Engineer: The target is an HTH GntR-type domain-containing protein, possibly just one domain of it. Our antibody Fv is modelled on a site spanning helices, strands and loops.

Target: MKIIINTSLMVPIYEQIVDQIKMLIRNGELKENDNLPSVRALAKELKISALTVKKAYDNLESEGFTVTVHGKGTYVAATNTELLLEEQKKELEADLEQAIQKGRRCGICDEDIKSLFELILEG

Starting Fv: VH: QVQLVQSGAEVKKPGASVKVSCKASGYTLINHVMHWVRQAPGQGLEWMGWIFALRGDTNYAQKVQGRVTMTADTSTSTAYMDLRSLRSDDTAVYYCARSTSKYGFDVWGQGTTVTVSS VL: DIVMTQTPLSLSVTPGQPASISCKSSQSVVDSDGFTLLYWYLQKPGQPPQLLIYEVSNRASGVPDRFSGSGSGTDFTLKISRVEAEDVGIYYCMQSAGEHYTFGQGTKVEIK

Structure prediction before any mutation:
Amino acid sequence: MKIIINTSLMVPIYEQIVDQIKMLIRNGELKENDNLPSVRALAKELKISALTVKKAYDNLESEGFTVTVHGKGTYVAATNTELLLEEQKKELEADLEQAIQKGRRCGICDEDIKSLFELILEG
Amino acid sequence: QVQLVQSGAEVKKPGASVKVSCKASGYTLINHVMHWVRQAPGQGLEWMGWIFALRGDTNYAQKVQGRVTMTADTSTSTAYMDLRSLRSDDTAVYYCARSTSKYGFDVWGQGTTVTVSS
Amino acid sequence: DIVMTQTPLSLSVTPGQPASISCKSSQSVVDSDGFTLLYWYLQKPGQPPQLLIYEVSNRASGVPDRFSGSGSGTDFTLKISRVEAEDVGIYYCMQSAGEHYTFGQGTKVEIK
Repeated sequence: MKIIINTSLMVPIYEQIVDQIKMLIRNGELKENDNLPSVRALAKELKISALTVKKAYDNLESEGFTVTVHGKGTYVAATNTELLLEEQKKELEADLEQAIQKGRRCGICDEDIKSLFELILEG
Repeated sequence: QVQLVQSGAEVKKPGASVKVSCKASGYTLINHVMHWVRQAPGQGLEWMGWIFALRGDTNYAQKVQGRVTMTADTSTSTAYMDLRSLRSDDTAVYYCARSTSKYGFDVWGQGTTVTVSS
Repeated sequence: DIVMTQTPLSLSVTPGQPASISCKSSQSVVDSDGFTLLYWYLQKPGQPPQLLIYEVSNRASGVPDRFSGSGSGTDFTLKISRVEAEDVGIYYCMQSAGEHYTFGQGTKVEIK
């Protein structure tokens, strides 16, 4: 499992960890029942506090992506199609927002952005 | 919303078995550890064990080891606790409880009274 | 197994006065990642237990700020700064750091 922390982003470190683990689960690099590194091990690898990693793991568990069993480890949860679809929709939403903002920075008006979107849907 | 609903009260004779059910809704049963906790009349809480159905793991308290079996049925979203060779000191309210590592037991069932009497 | 010992086992408190409950563990309740897995539950009359404090000092959602948890190592304390009628019930500490989970004996809090 490879996590890359970017301290220059406006995204808290624990959210970066959560988002990257979710992506690895969604794309199949982390499979159901795979064991994640311990909080201590990941904190050491990333050179960040154990509290930051714990917050990330707690969020993953509360959202249904992982299960933590004290004394045994943290495991990728069984596949939940609705949960994975909701995460894919969130990713699409972010990509669309990024594309729209790119168009605005290039001076493309919102009506032309809508027209491009409709054209792309047809193609 | 997450909810745990248990089976109804049971009256048993010494030597019999009891199987208490705990139906989960609002989450995927096998993606959480399920615990069983009992409380004898006028007594404190006693942890009995847990089941982690995703991996097929169980862990039982020493006092009930050998007499208890905890199972889960994914198709009905229901956990079970089967306690055998009942004795009068097994008379208690039996709770199922879901855990997370952060919150411990965050959701509890309503309890199932099991009475063991001759 | 880790033995959890609560004192006192019973409290009778005048409304508006503070209450303090001690929980001592027979060994460390710190897990391999360095987190202290000590919890407090309240069981009101006729109800299942409910989470009050998680990981030593954090209040669960909806828990009034008159409840506070503290402690480290093997010594833990739950304090109620001003006891109210709705606080009546049995308080339990619990640890999840050991191989088996264990509860304290419970502390019954009553109003005088």

How do they meet?

Analyst: These structures and outcomes come from a prediction model, so real binding may differ. Numbering is sequential along each chain. Binder residues are marked VH or VL, and unmarked ones are the target's.

CDR-H1 lies against target A77 and A78, and CDR-H2 covers strand residues V67, V69 and Y75. CDR-H3 reaches D58, E61 and H70, while CDR-L1 meets the helices around V39 and K54. Each round builds on the baseline, the best design so far.

Engineer: What happens with VH N31M and VL F35Y?

Analyst: The pair is predicted to be severely damaging. VH N31 originally hydrogen-bonds to the A78 backbone, and VL F35 rests against V39, A50, L51 and K54. Methionine lacks the amide and tyrosine adds a hydroxyl, but the mutant cannot be placed reliably, so either could be responsible.

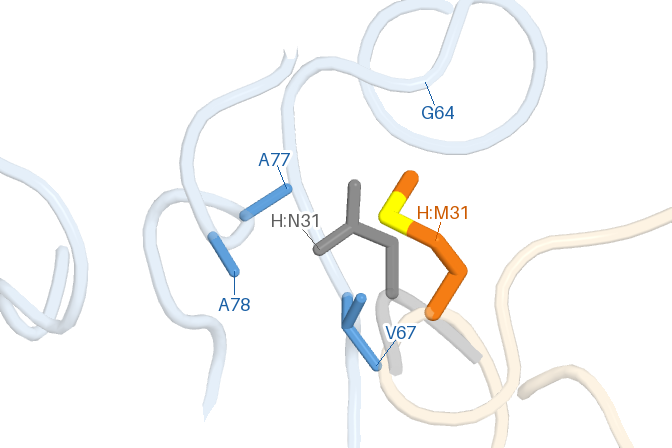
VH N31M near target V67, A77 and A78, with the old side chain gray, the new one orange and target residues blue. The close-ups each come from a single predicted structure, whose polar contacts are dashed; the text counts only contacts that most of the models share.

Engineer: And VH R55V with VL F35D?

Analyst: They are predicted to be tolerated, leaving the baseline unchanged. VH V55 touches N33 and Y75 but loses arginine's hydrogen bond to N33. VL D35 trades broad packing for a salt bridge to K54, and VH D57 pairs with K72. The new charge pairs may offset the losses.

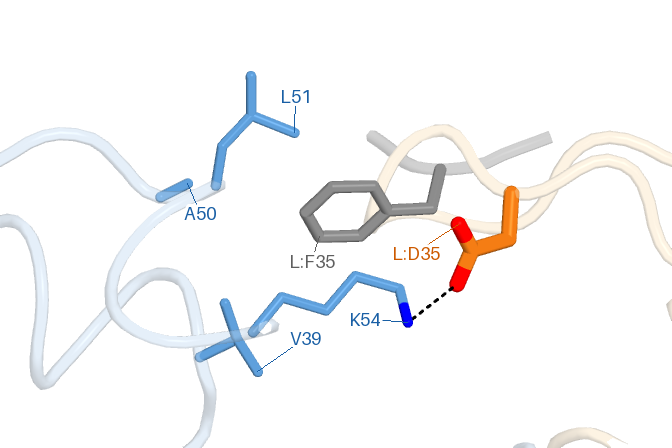
VL F35D beside target V39, A50, L51 and K54.

Engineer: What if VL F35D comes with VH T100K?

Analyst: That is predicted to be very damaging, with no dependable placement on the target. VH T100 originally just grazes E61. The previous round casts suspicion on the lysine, though VH R55V is also absent here.

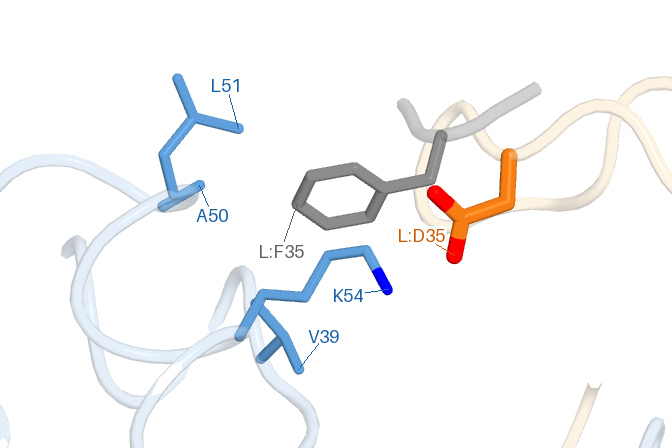
VL F35D with target V39, A50, L51 and K54.

Engineer: How about VH R55T and VL S96G?

Analyst: These are predicted to be damaging. VH T55 keeps Y75 but loses the N33 hydrogen bond, while VL position 96, in CDR-L3, hardly reaches H70 either way. Losing N33 altogether or loosening the loop with glycine could explain it.

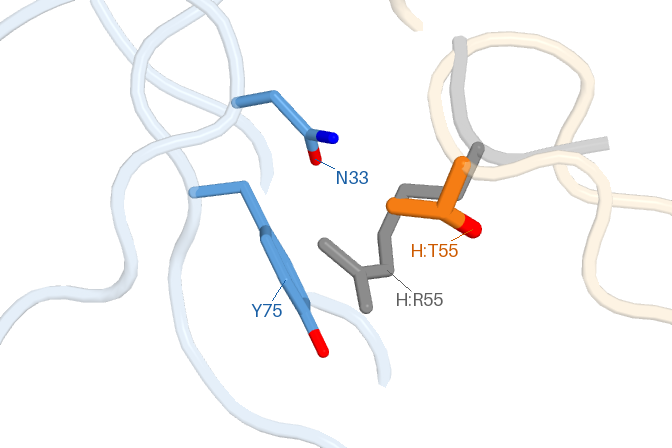
VH R55T beside target N33 and Y75.

Engineer: What does VH G56D do?

Analyst: It is predicted to be advantageous and enters the baseline. Neither residue at this CDR-H2 position holds a target contact, but neighbouring VH D57 gains a salt bridge to K72, while VH S101 loses a hydrogen bond to E61. The benefit seems indirect, perhaps through loop shape.

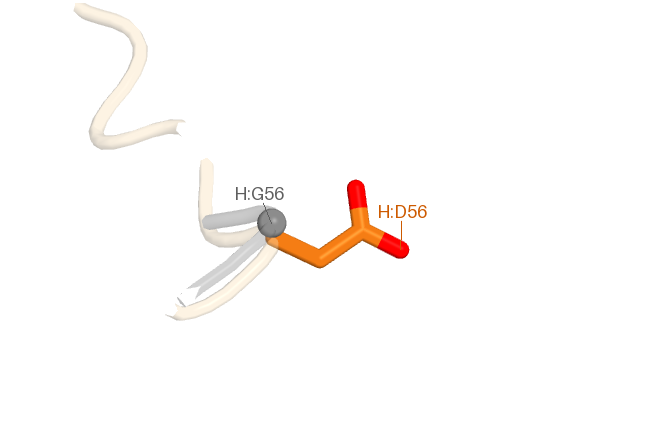
VH G56D, with no target residue near enough to show.

Engineer: And VH N31M with VH T100R?

Analyst: The combination is predicted to be highly damaging. No credible complex emerges to show what replaces VH N31's bond to A78 or VH T100's faint touch on E61. A missing amide and a bulky positive side chain are both plausible causes.

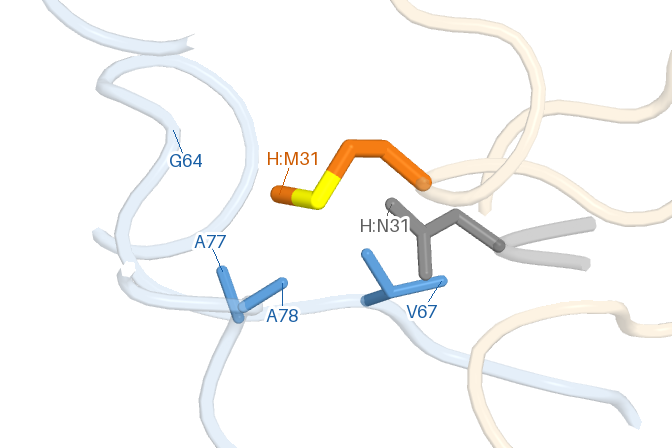
VH N31M among target G64, V67, A77 and A78.

Engineer: What about VH T28Q and VL S96T?

Analyst: Together they are predicted to be advantageous, and both carry forward. Two marginal contacts become hydrogen bonds with packing: VH Q28, in CDR-H1, with N80, and VL T96 with H70. Glutamine's reach and threonine's extra methyl may both help, but their shares cannot be separated.

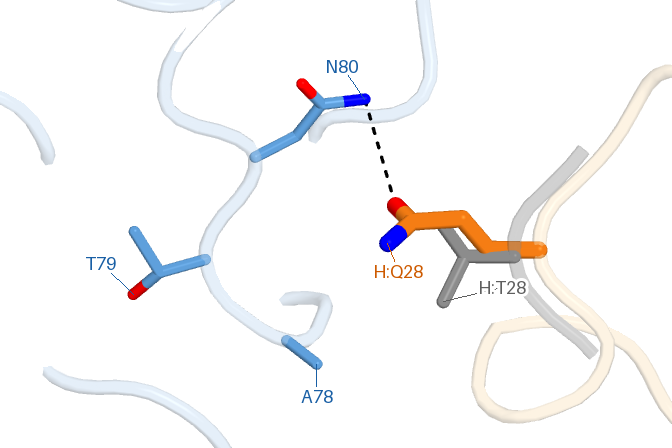
VH T28Q near target A78, T79 and N80.

Engineer: How do VH S101T and VL D33S fare?

Analyst: They are predicted to be strongly damaging. VH T101 exchanges serine's hydrogen bonds to H70 for new ones to E61 and the T68 backbone. VL S33 keeps aspartate's contacts with V39 and R40 but drops its charge. VH Q28 also loses N80, and VL T96 stops packing against H70, suggesting a wider disturbance.

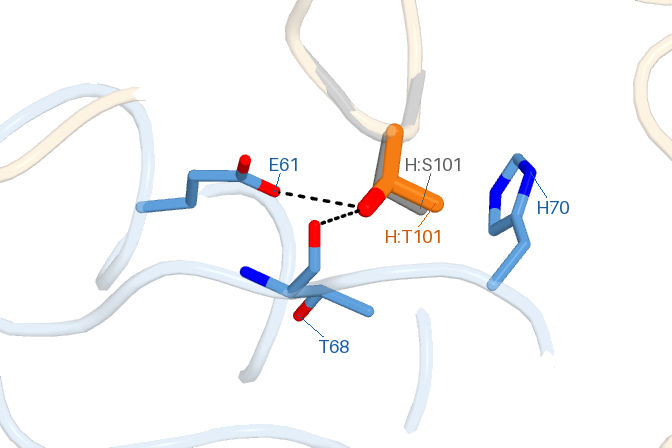
VH S101T among target E61, T68 and H70.

Engineer: What about VH R55Y alone?

Analyst: It is predicted to be severely damaging. Tyrosine retains packing on N33 and Y75 and the bond to the N33 backbone, but loses the bond to that side chain. It also touches K72, while VH W50 loses K72 and VH Q28 loses N80. The ring may displace useful neighbouring contacts.

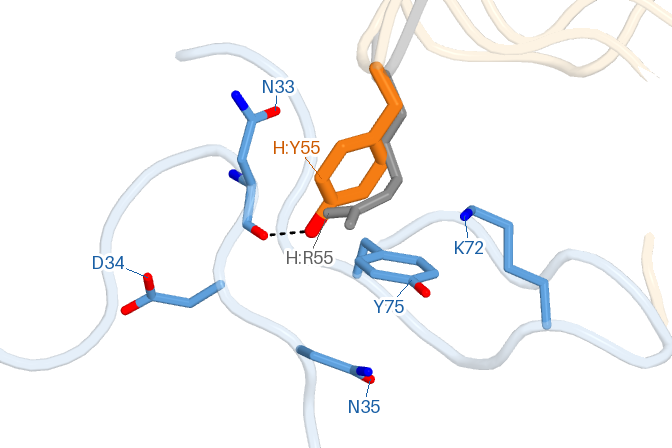
VH R55Y near target N33, K72 and Y75.

Engineer: And VL F35Q with VL L37N?

Analyst: This round is predicted to be damaging. VL Q35 keeps only K54, giving up V39, A50 and L51, while VL N37 still touches H70 as leucine does. VH Q28 loses N80 too. Reduced hydrophobic cover from CDR-L1 is a likely cost.

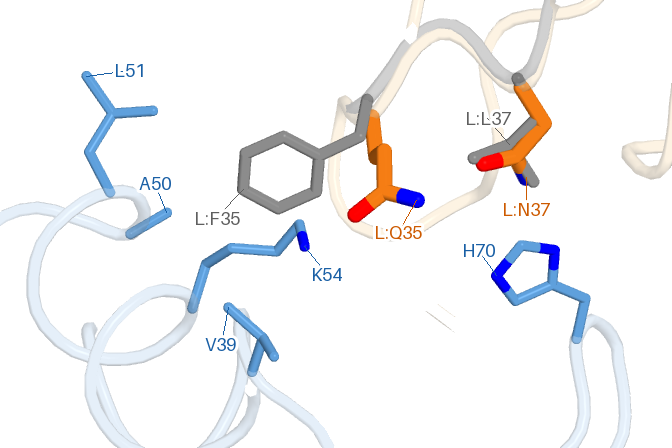
VL F35Q and L37N with target V39, A50, L51, K54 and H70.

Engineer: What does VH T100Y bring?

Analyst: It is predicted to be damaging. Where threonine only brushes E61, tyrosine packs against S62 and bonds to its backbone. However, VH S101 loses its T68 packing and its backbone bond to H70, so accommodating the ring may shift CDR-H3.

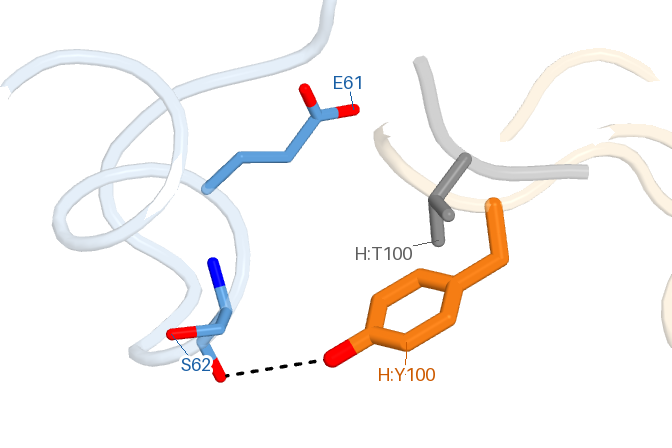
VH T100Y beside target E61 and S62.

Engineer: How about VL F35D with VL L37N?

Analyst: That pairing is predicted to be very damaging. VL D35 leaves the hydrophobic patch and forms a salt bridge with K54, but VL E55 loses its own, and VL N37 nearly lets go of H70. Aspartate fares worse than glutamine in this same background, perhaps because two acids compete for one lysine.

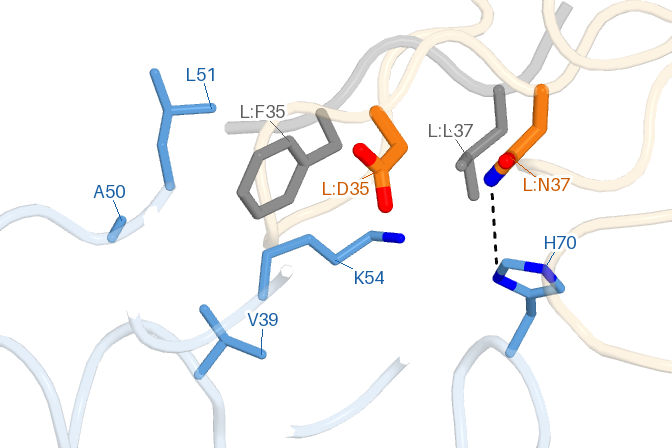
VL F35D and L37N near target V39, A50, L51, K54 and H70.

Engineer: And VL S32R?

Analyst: It is predicted to be tolerated, with no clear gain, so the baseline keeps serine. A faint contact with R40 becomes a hydrogen bond through the binder's backbone, which may be why the side chain matters little.

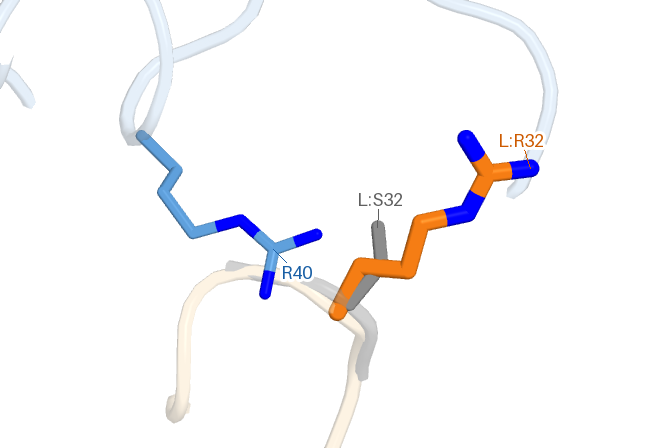
VL S32R beside target R40.

Engineer: What happens with VH F52L and VL L37F?

Analyst: The two are predicted to be advantageous and join the baseline. VH L52 keeps V67 but gives up V69 and Y75, and VL F37 stays against H70. VH L54 gains packing on A77 and VH S101 on H70, although VH Q28 loses its N80 hydrogen bond. An aromatic ring may suit the histidine, but these mixed changes don't clearly explain the gain or single out either mutation.

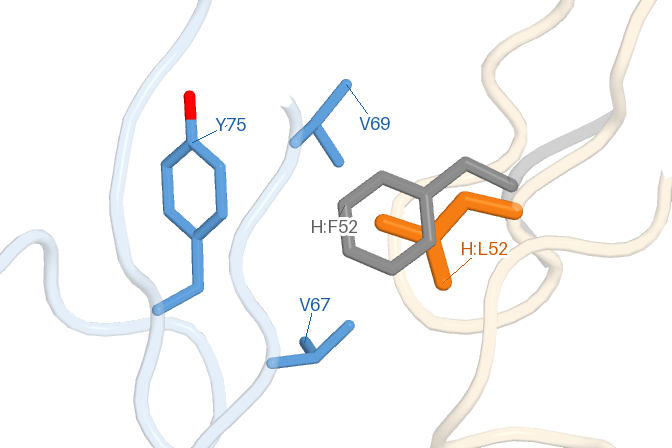
VH F52L near target V67, V69 and Y75.

Engineer: What about VH K102N?

Analyst: This CDR-H3 mutation is predicted to be damaging. Lysine lies against D58, whereas asparagine makes no lasting contact, and VH S101 loses packing and a hydrogen bond at H70. Length and positive charge probably suit this acidic stretch of helix.

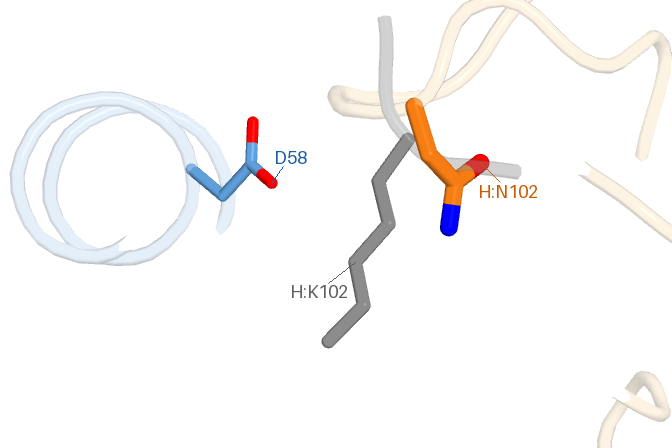
VH K102N beside target D58.

Engineer: And VH K102Y?

Analyst: Tyrosine is also predicted to be damaging. It keeps the D58 contact and adds E61, yet VH S101 again loses a hydrogen bond to H70. Both replacements remove the charge, suggesting that packing alone cannot stand in for lysine.

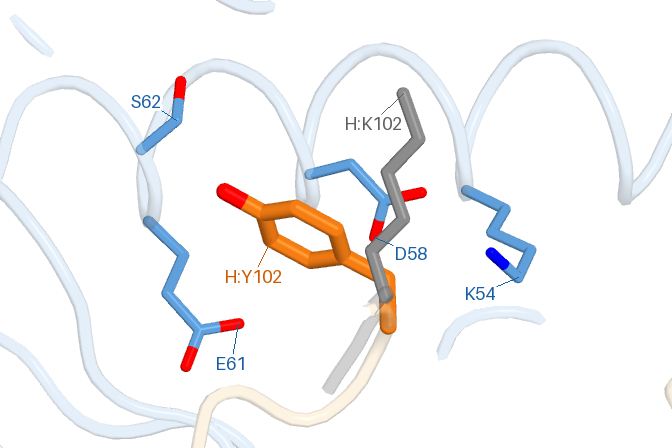
VH K102Y among target K54, D58, E61 and S62.

Engineer: Which design comes out best?

Analyst: The one with VH T28Q, F52L and G56D plus VL L37F and S96T. It is predicted to be far better than the start, with a confidently modelled interface.

Final Fv: VH: QVQLVQSGAEVKKPGASVKVSCKASGYQLINHVMHWVRQAPGQGLEWMGWILALRDDTNYAQKVQGRVTMTADTSTSTAYMDLRSLRSDDTAVYYCARSTSKYGFDVWGQGTTVTVSS VL: DIVMTQTPLSLSVTPGQPASISCKSSQSVVDSDGFTFLYWYLQKPGQPPQLLIYEVSNRASGVPDRFSGSGSGTDFTLKISRVEAEDVGIYYCMQTAGEHYTFGQGTKVEIK

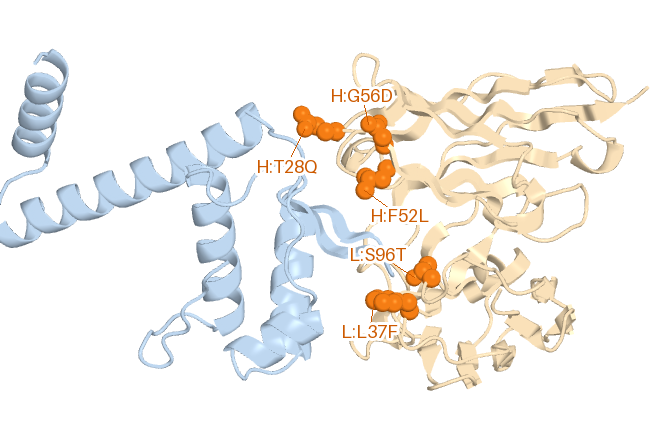
The final complex, with the target pale blue, the binder pale orange and side chains that differ from the start as orange spheres.

Engineer: So what does this target want from a binder?

Analyst: The predictions favor hydrophobic packing bordered by well-placed polar groups. On the strands and nearby loops, that means nonpolar VH I30, W50, L52 and L54, an amide at VH N31 for the A78 backbone, and VH R55 bonding to N33. Aspartate at VH 56 appears to support the bridge from VH D57 to K72. Around H70, they favor small, polar VH S101 and VL T96 with aromatic VL F37, though those VL choices, like VH Q28 and L52, rest on paired mutations. On the helices, they favor the ring of VL F35, acidic VL E55 opposite K54, and positive VH K102 by D58.

They argue against bulky residues at VH 100, tyrosine at VH 55, replacing VH K102, and making VL 35 and 37 both polar. Methionine at VH 31 is suspect, as is VH S101T with VL D33S. A new contact tends not to pay in these models when it disturbs those already around H70 or K72.